# Residue replacements in a minibinder against an MD-2-related protein

The target is an MD-2-related lipid-recognition domain-containing protein from the melanogaster group of fruit flies. Its site combines a strand, a neighbouring helix and a proline-rich loop, faced by two helices of a 93-residue minibinder.

Target sequence: MKRLLIIWMLAHPLQHYQCSAVIFKMTNAVCESYNKTWVEFGLCRLRAVSRNKVCLNVDANLLYPVHDVIVKARLLKRANGYKPWLYSVSFDGCQFIRRRNNALIRIVWELFKEYSTINHTCPYVGLQQVKNFYLRSEKLPTPIPTGEYLLMIDWVFNKKPQAATNVYFTFVEDLKDS

Starting binder: SKLIKKNIKIIKKKIKATKSLIRETRRELREARREARRVRGGSRRERRRSRRNIRELIIEIKFLKFILPHHYKQLIRLIKREIRFEIFEKLFQ

Predicted starting complex, target first:
Amino acid sequence: MKRLLIIWMLAHPLQHYQCSAVIFKMTNAVCESYNKTWVEFGLCRLRAVSRNKVCLNVDANLLYPVHDVIVKARLLKRANGYKPWLYSVSFDGCQFIRRRNNALIRIVWELFKEYSTINHTCPYVGLQQVKNFYLRSEKLPTPIPTGEYLLMIDWVFNKKPQAATNVYFTFVEDLKDS
Amino acid sequence: SKLIKKNIKIIKKKIKATKSLIRETRRELREARREARRVRGGSRRERRRSRRNIRELIIEIKFLKFILPHHYKQLIRLIKREIRFEIFEKLFQ
Repeated sequence: MKRLLIIWMLAHPLQHYQCSAVIFKMTNAVCESYNKTWVEFGLCRLRAVSRNKVCLNVDANLLYPVHDVIVKARLLKRANGYKPWLYSVSFDGCQFIRRRNNALIRIVWELFKEYSTINHTCPYVGLQQVKNFYLRSEKLPTPIPTGEYLLMIDWVFNKKPQAATNVYFTFVEDLKDS
Repeated sequence: SKLIKKNIKIIKKKIKATKSLIRETRRELREARREARRVRGGSRRERRRSRRNIRELIIEIKFLKFILPHHYKQLIRLIKREIRFEIFEKLFQ
């Protein structure tokens, strides 16, 4: 019974839905350390591989072990400037990795986990990497409206924001025609 | 007409997927509320973590429920175009 439920849960997202987009790519990435004695970025770069594929590489060195981290994420959509959109969340990153009890956060984590060292339970220390990560629309359970977006992520540990990773991206729906 | 019908199929699948994700997130919210009841006598940290988890899931449900009308608007637009195309074909056959 429990093994079948676990297999069902692991297979569930792949069985129920698939989406596509004409364009789903990062357009800019900004990494900032607020405290270089704790976090140092050695690399934060986008590289265009093809017309619709842009890869992100990030090297972040954690100089002390991080046993607890709060992740504050805000999604902004471009209008006249980048404006807050409906999604703004603050969650316990270490609890999420252990329990995986949030479907949307799990979907986002599944987008990048295989390209990153962020794939095990806390603590985290030393070099953390994201290597050749690119956005894959087939991993999204439901598309978002066509537009340009900014995902702002603040990493909060040791009781204050220590770093930010802000990712700009474009999404264009696969429905052609006006 | 074949392109319009294909797009209608695609958007129907997107609506179904969004509804399924809402149902799953609601299930997770029910579990989070049960956990909150279990930790009422627990530490301050356990209670705070439990309340945060509930808030996060409520925000996610609101987000998904905001996206769902966007898909319905697309579907309605596509259906209206399919009807116009069918009327046009009948007039010029």

Every structure and outcome here is computed, and none comes from measurement. Each design is made from, and compared with, the best so far, called the parent sequence.

## The central strand and the periphery

Would replacing binder Glu60 with Asn mature affinity?

Prediction: Yes, greatly, and Asn60 joins the parent sequence. This second-helix position keeps its hydrogen bond to target Asn102 and its contact with Leu104, and adds a hydrogen bond to Tyr87. Binder Ile59 now meets target Tyr87 and Val89, suggesting that the small amide helps seat the helix against the strand.

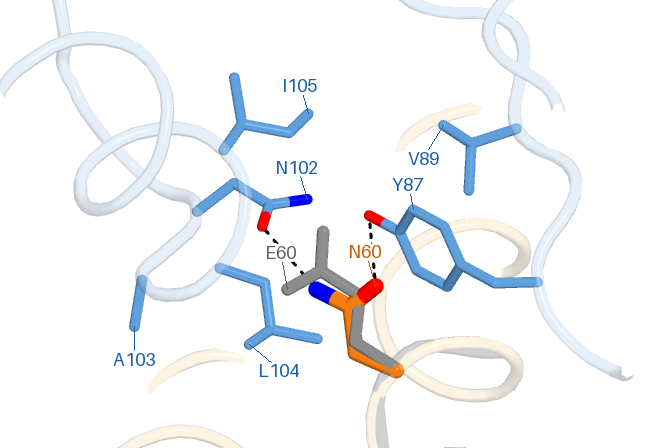
Binder Glu60 (gray) to Asn (orange), with target Tyr87, Asn102 and Leu104 in blue. Dashes in these pictures mark polar contacts in a single prediction; only those that persist from model to model count as bonds in the text.

True or false: would the Asn60 to Gln design outperform the parent sequence?

Prediction: False, it falls far behind. Gln still bonds to target Asn102 but loses Tyr87, and binder Ile59 leaves target Val89. One extra methylene apparently misplaces the amide.

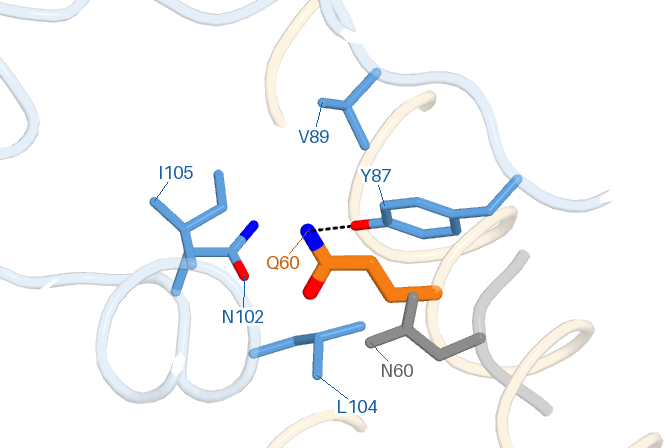
Asn60 to Gln, beside target Tyr87, Val89 and Asn102.

Does Lys16 to Glu, in the binder's first helix, favour or disfavour binding?

Prediction: It does neither. Lys only grazes target Tyr17 and Glu has no lasting contact, which probably explains why reversing the charge matters little.

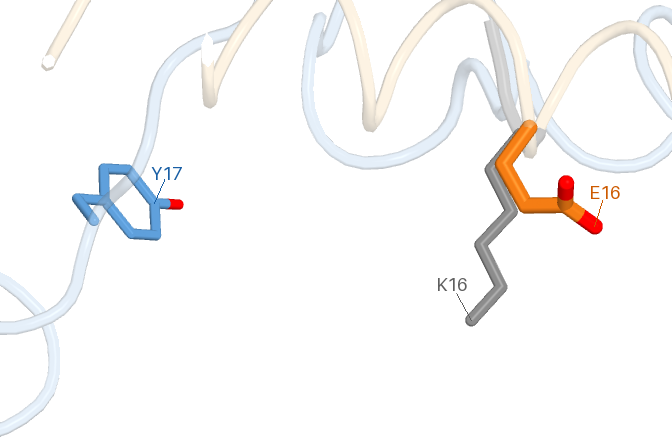
Lys16 to Glu, near target Tyr17.

Would Glu56 to Tyr, in the second helix, mature affinity?

Prediction: No, it erodes affinity severely. Tyr retains Glu's contacts with target Ser90 and Phe91, adding Val89 and a hydrogen bond to the Ser90 backbone, while binder Glu24 loses target Ala103. The ring may be too bulky, but the contacts do not explain so large a loss.

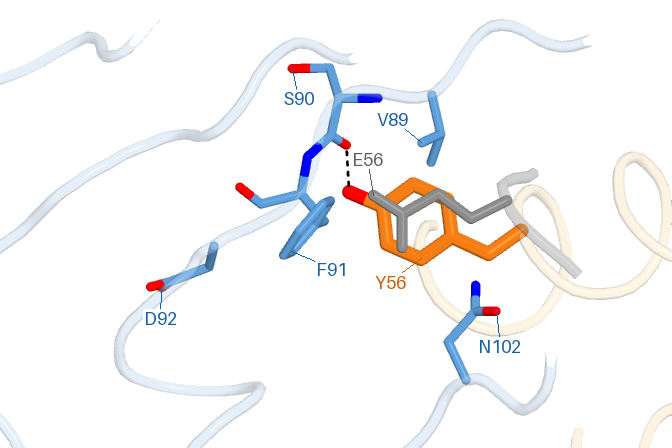
Glu56 to Tyr, against target Val89, Ser90 and Phe91.

## The proline-rich loop and the centre

True or false: would Ile67 to Leu, further along the second helix, outperform the parent sequence?

Prediction: True, and Leu67 is kept. Ile merely brushes target Pro143 and Ile144, whereas Leu rests against Ile144 and Pro145. Branching further from the backbone seems to fit this nonpolar loop better.

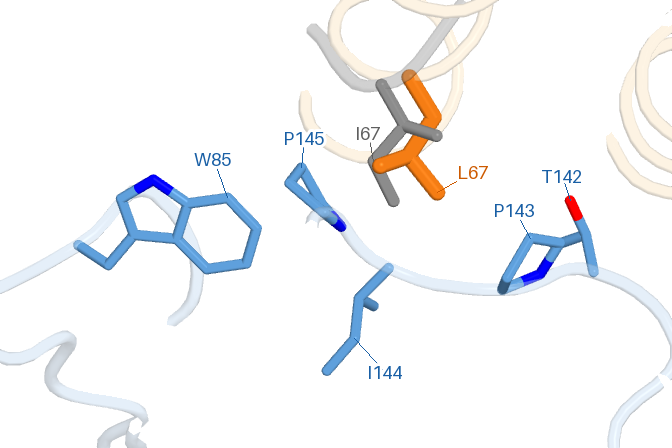
Ile67 to Leu, beside target Pro143, Ile144 and Pro145.

Does binder Glu56 to Ile favour or disfavour binding?

Prediction: Neither. Ile gives up the hydrogen bond to the target's Phe91 backbone but adds contact with Val89, while binder Arg52 loses target Phe91. Nonpolar packing may offset these losses.

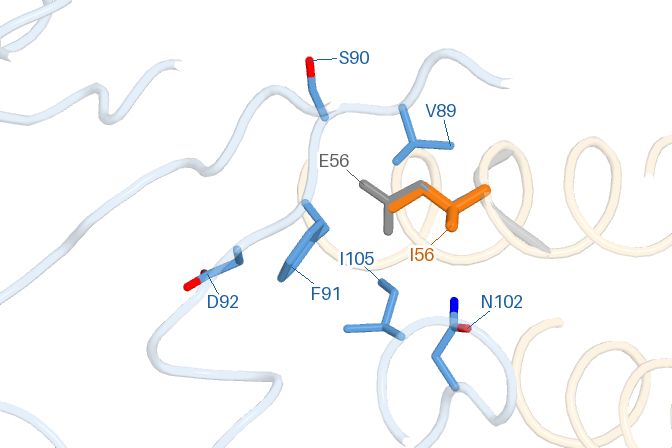
Glu56 to Ile, against target Val89, Ser90 and Phe91.

Would binder Lys14 to Arg together with Leu57 to Asn mature affinity?

Prediction: Yes, and both are carried forward. In the first helix, Arg14 stays against target Pro143 while the salt bridge moves from Asp174 to Glu173. In the second, Asn57 abandons Leu's contact with target Asn102 and just skims Asn101. Binder Ala17, Asn53 and Phe63 gain contacts as Glu28 and His70 lose some. Neither replacement can be credited alone.

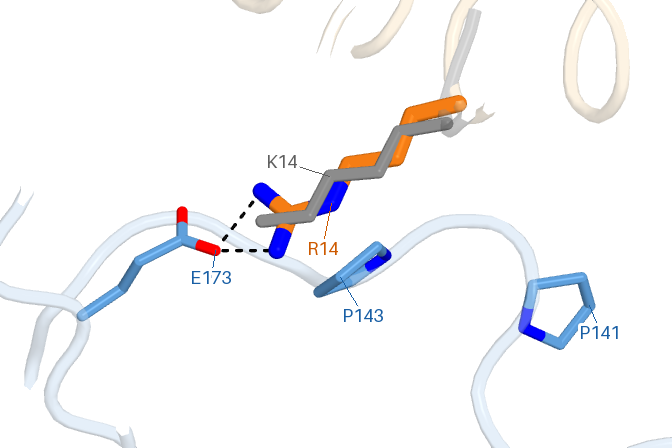
Lys14 to Arg near target Pro143 and Glu173, with the old binder superimposed on the new pose.

True or false: would binder Ile59 to Leu with Asn60 to Tyr outperform the parent sequence?

Prediction: False, it underperforms badly. Leu59 loses target Val89. Tyr60 drops the hydrogen bonds to target Tyr87 and Asn102 and lies against Ala103, Leu104 and Ile107. The binder shifts and sheds first-helix contacts, perhaps to accommodate the ring, though Leu59 may contribute.

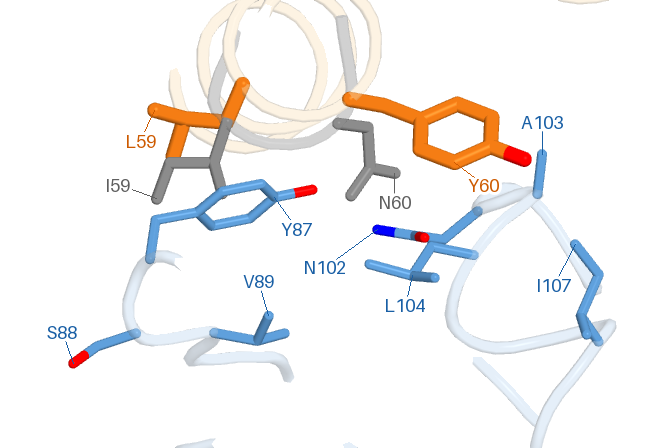
Ile59 to Leu and Asn60 to Tyr, among target Tyr87, Val89, Leu104 and Ile107.

Does binder Arg14 to Lys with His71 to Asp favour or disfavour binding?

Prediction: It disfavours binding. Lys14 keeps Arg's partners, but Asp71, in the second helix, loses the hydrogen bond to target Thr142 and the contact with Pro143. That makes the missing histidine the likelier cause, although it is not tested separately.

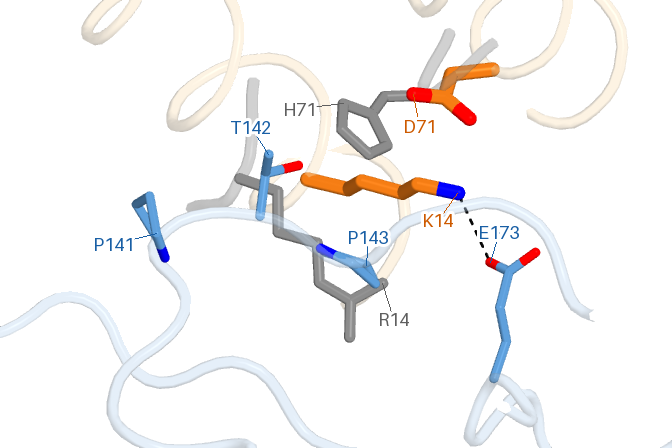
Arg14 to Lys and His71 to Asp, near target Thr142, Pro143 and Glu173.

Would binder Glu56 to Gln with Asn60 to Asp mature affinity?

Prediction: No, affinity stays flat. Gln56 bonds to the target backbone at Ser88 and Ser90 instead of Phe91. Asp60, close to Asn in size and also a hydrogen-bond acceptor, preserves the bonds to target Tyr87 and Asn102, which may explain the tie.

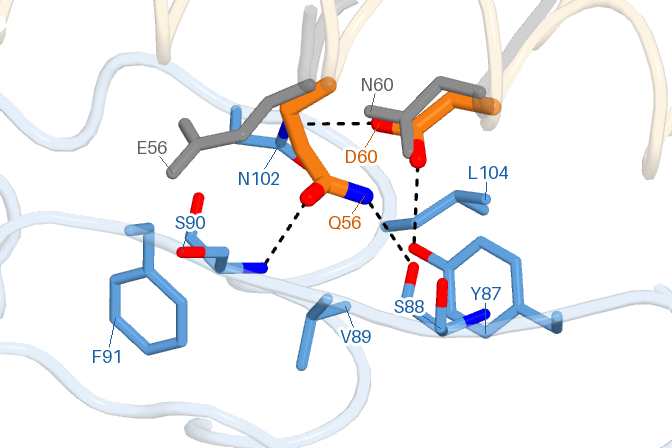
Glu56 to Gln and Asn60 to Asp, with target Tyr87, Ser88, Ser90 and Asn102.

## Around the target's Asn101 loop and the flanks

True or false: would Glu28 to Asp, in the first helix, outperform the parent sequence?

Prediction: False, the two tie. The shorter acid loses the salt bridge to target Arg106 and hardly reaches Asn101, suggesting that this bridge adds little.

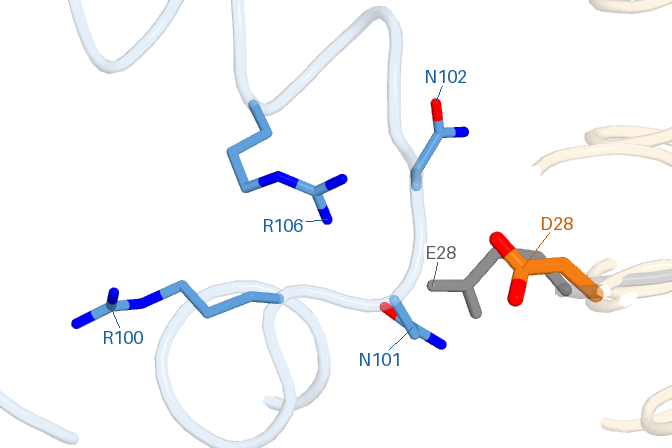
Glu28 to Asp, near target Asn101 and Arg106.

Does binder Asn57 to His favour or disfavour binding?

Prediction: It does neither. His turns a faint contact with target Asn101 into a hydrogen bond to its backbone, which may only repay the cost of displacing water.

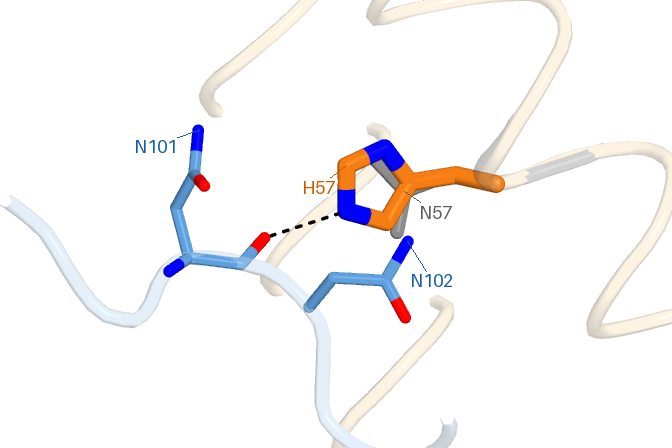
Asn57 to His, beside target Asn101 and Asn102.

Would Leu78 to Met, late in the second helix, mature affinity?

Prediction: No, affinity holds level. Leu is only marginally in touch with target Leu175, and the more flexible Met finds no steady partner, so little appears to be at stake.

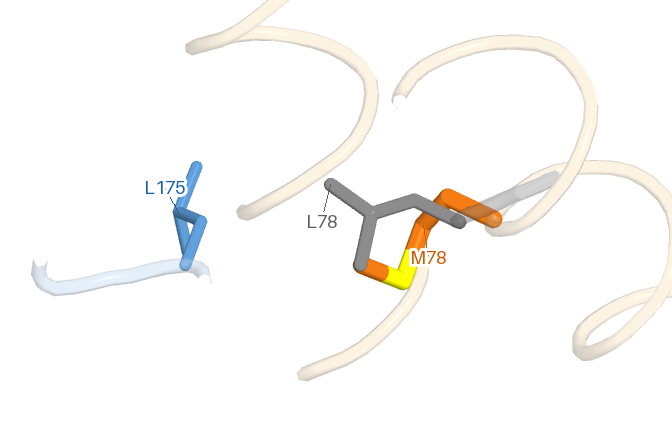
Leu78 to Met, near target Leu175.

True or false: would binder Asn57 to Thr outperform the parent sequence?

Prediction: False, they are evenly matched. Thr loses even the light touch on target Asn101. With Asn, His and Thr faring alike, direct contact here seems dispensable.

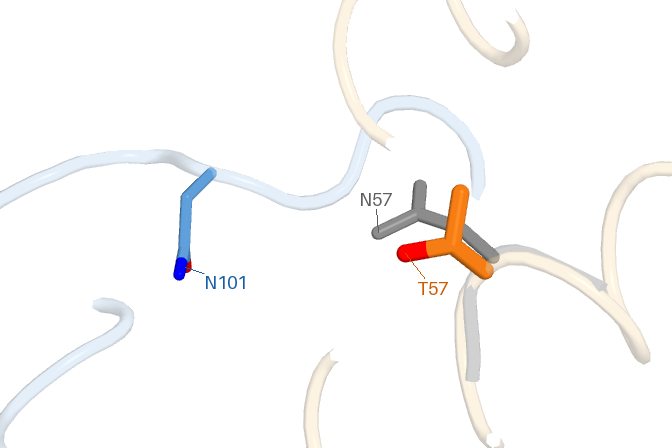
Asn57 to Thr, near target Asn101.

Does Arg49 to Lys with Asn60 to Glu, both in the second helix, favour or disfavour binding?

Prediction: Neither. Lys49 loses target Gln95 and remains near the like-charged Arg98. Glu60 loses target Tyr87 but keeps Asn102 and bonds to the backbone of Ala103 and Leu104. Those backbone bonds, absent from the starting design, may compensate, though the effect of Lys49 cannot be separated.

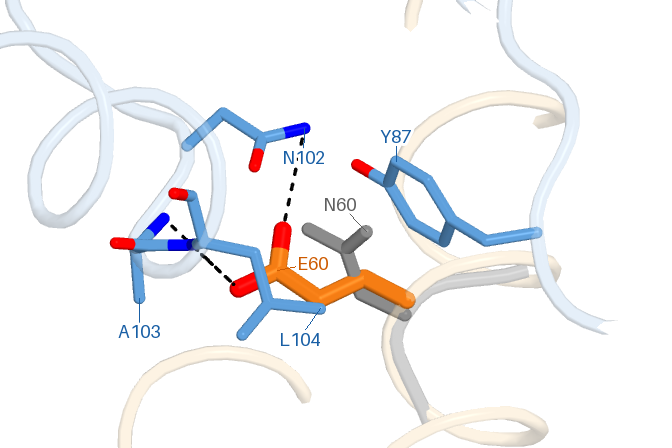
Asn60 to Glu, with target Tyr87, Asn102, Ala103 and Leu104.

Would binder Thr18 to Leu with Asn60 to Glu mature affinity?

Prediction: No, affinity drops sharply. In the first helix, Leu18 touches target Thr142 but lacks the hydroxyl to bond with it. Glu60 keeps the bonds to target Tyr87 and Asn102, this time without backbone bonds, while binder Ile59, Phe63 and Leu67 lose packing. Either replacement could be responsible, and a bond to target Tyr87 is evidently not enough.

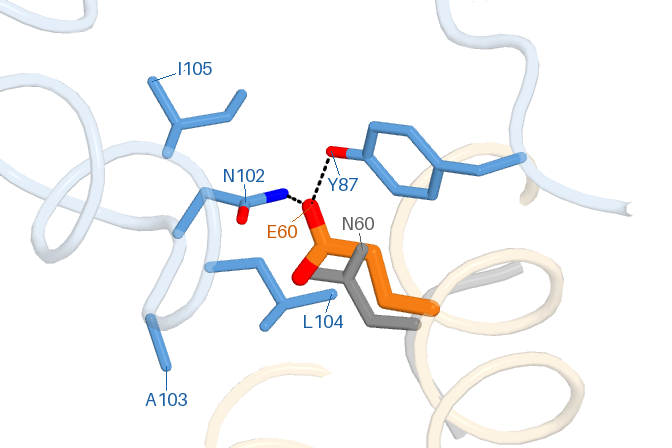
Asn60 to Glu, among target Tyr87, Asn102, Leu104 and Ile105.

True or false: would binder Glu28 to Leu outperform the parent sequence?

Prediction: True, and Leu28 is kept. It trades the salt bridge to target Arg106 for packing across Asn102 as well as Asn101. Covering this loop seems more useful than pairing charges, though distant new contacts from binder Arg77 and Leu78 to target Asp177 may also help.

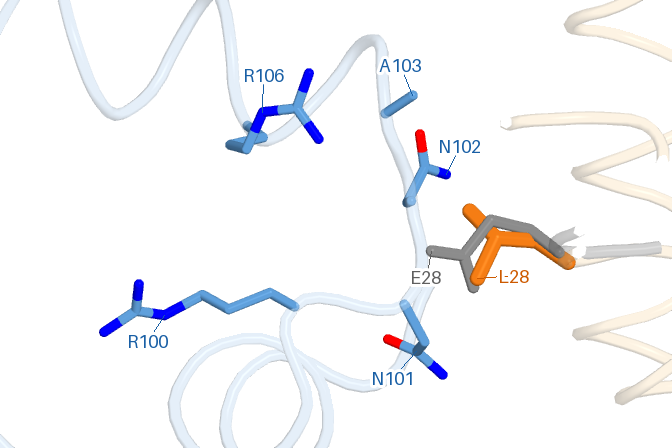
Glu28 to Leu, beside target Asn101, Asn102 and Arg106.

Does binder Leu28 to Asp with Arg81 to Lys favour or disfavour binding?

Prediction: It disfavours binding. Asp28 restores the bridge to target Arg106 but surrenders the loop packing. In the second helix, Lys81 loses Arg's packing and backbone hydrogen bond at target Lys176 and scarcely meets Ser178. Both losses plausibly contribute.

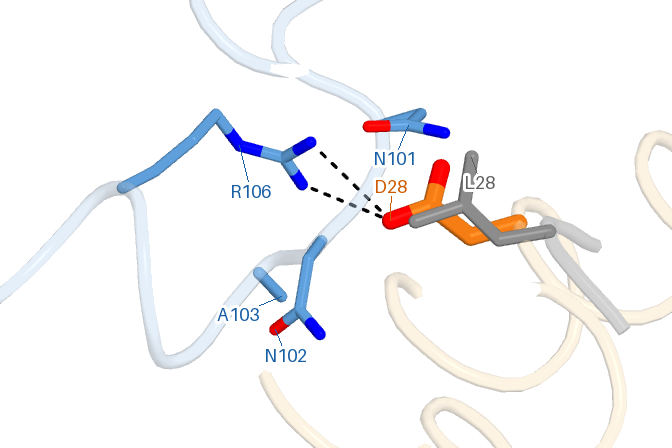
Leu28 to Asp, near target Asn101, Asn102 and Arg106.

## The whole interface

The best design carries Lys14 to Arg, Glu28 to Leu, Leu57 to Asn, Glu60 to Asn and Ile67 to Leu. It is predicted to bind far better than the start, and its interface is modelled with confidence.

Best design: SKLIKKNIKIIKKRIKATKSLIRETRRLLREARREARRVRGGSRRERRRSRRNIRENIINIKFLKFLLPHHYKQLIRLIKREIRFEIFEKLFQ

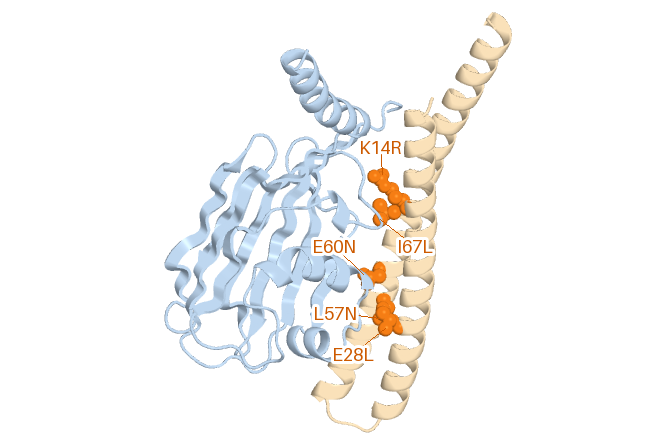
The final complex, with the target pale blue, the binder pale orange and side chains that differ from the start as orange spheres.

At the centre, the predictions favour a short polar residue at binder position 60, bridging target Tyr87 and Asn102. Asn has the clearest support, Asp ties in a paired replacement, and Glu depends on context. They also favour Leu at 67 against the proline-rich loop and Leu at 28 against the target's Asn101 loop, while binder Phe63 and Phe66 cover the nonpolar patch around target Trp85.

Binder Arg14 and Asn57 are favoured as a pair. Thr18, His71 and Arg81 look worth keeping for their hydrogen bonds, although that evidence also comes from paired replacements. Position 56 accepts Glu or Ile and probably Gln. The predictions argue against Tyr at 56, Gln at 60, and Tyr at 60 combined with Leu at 59.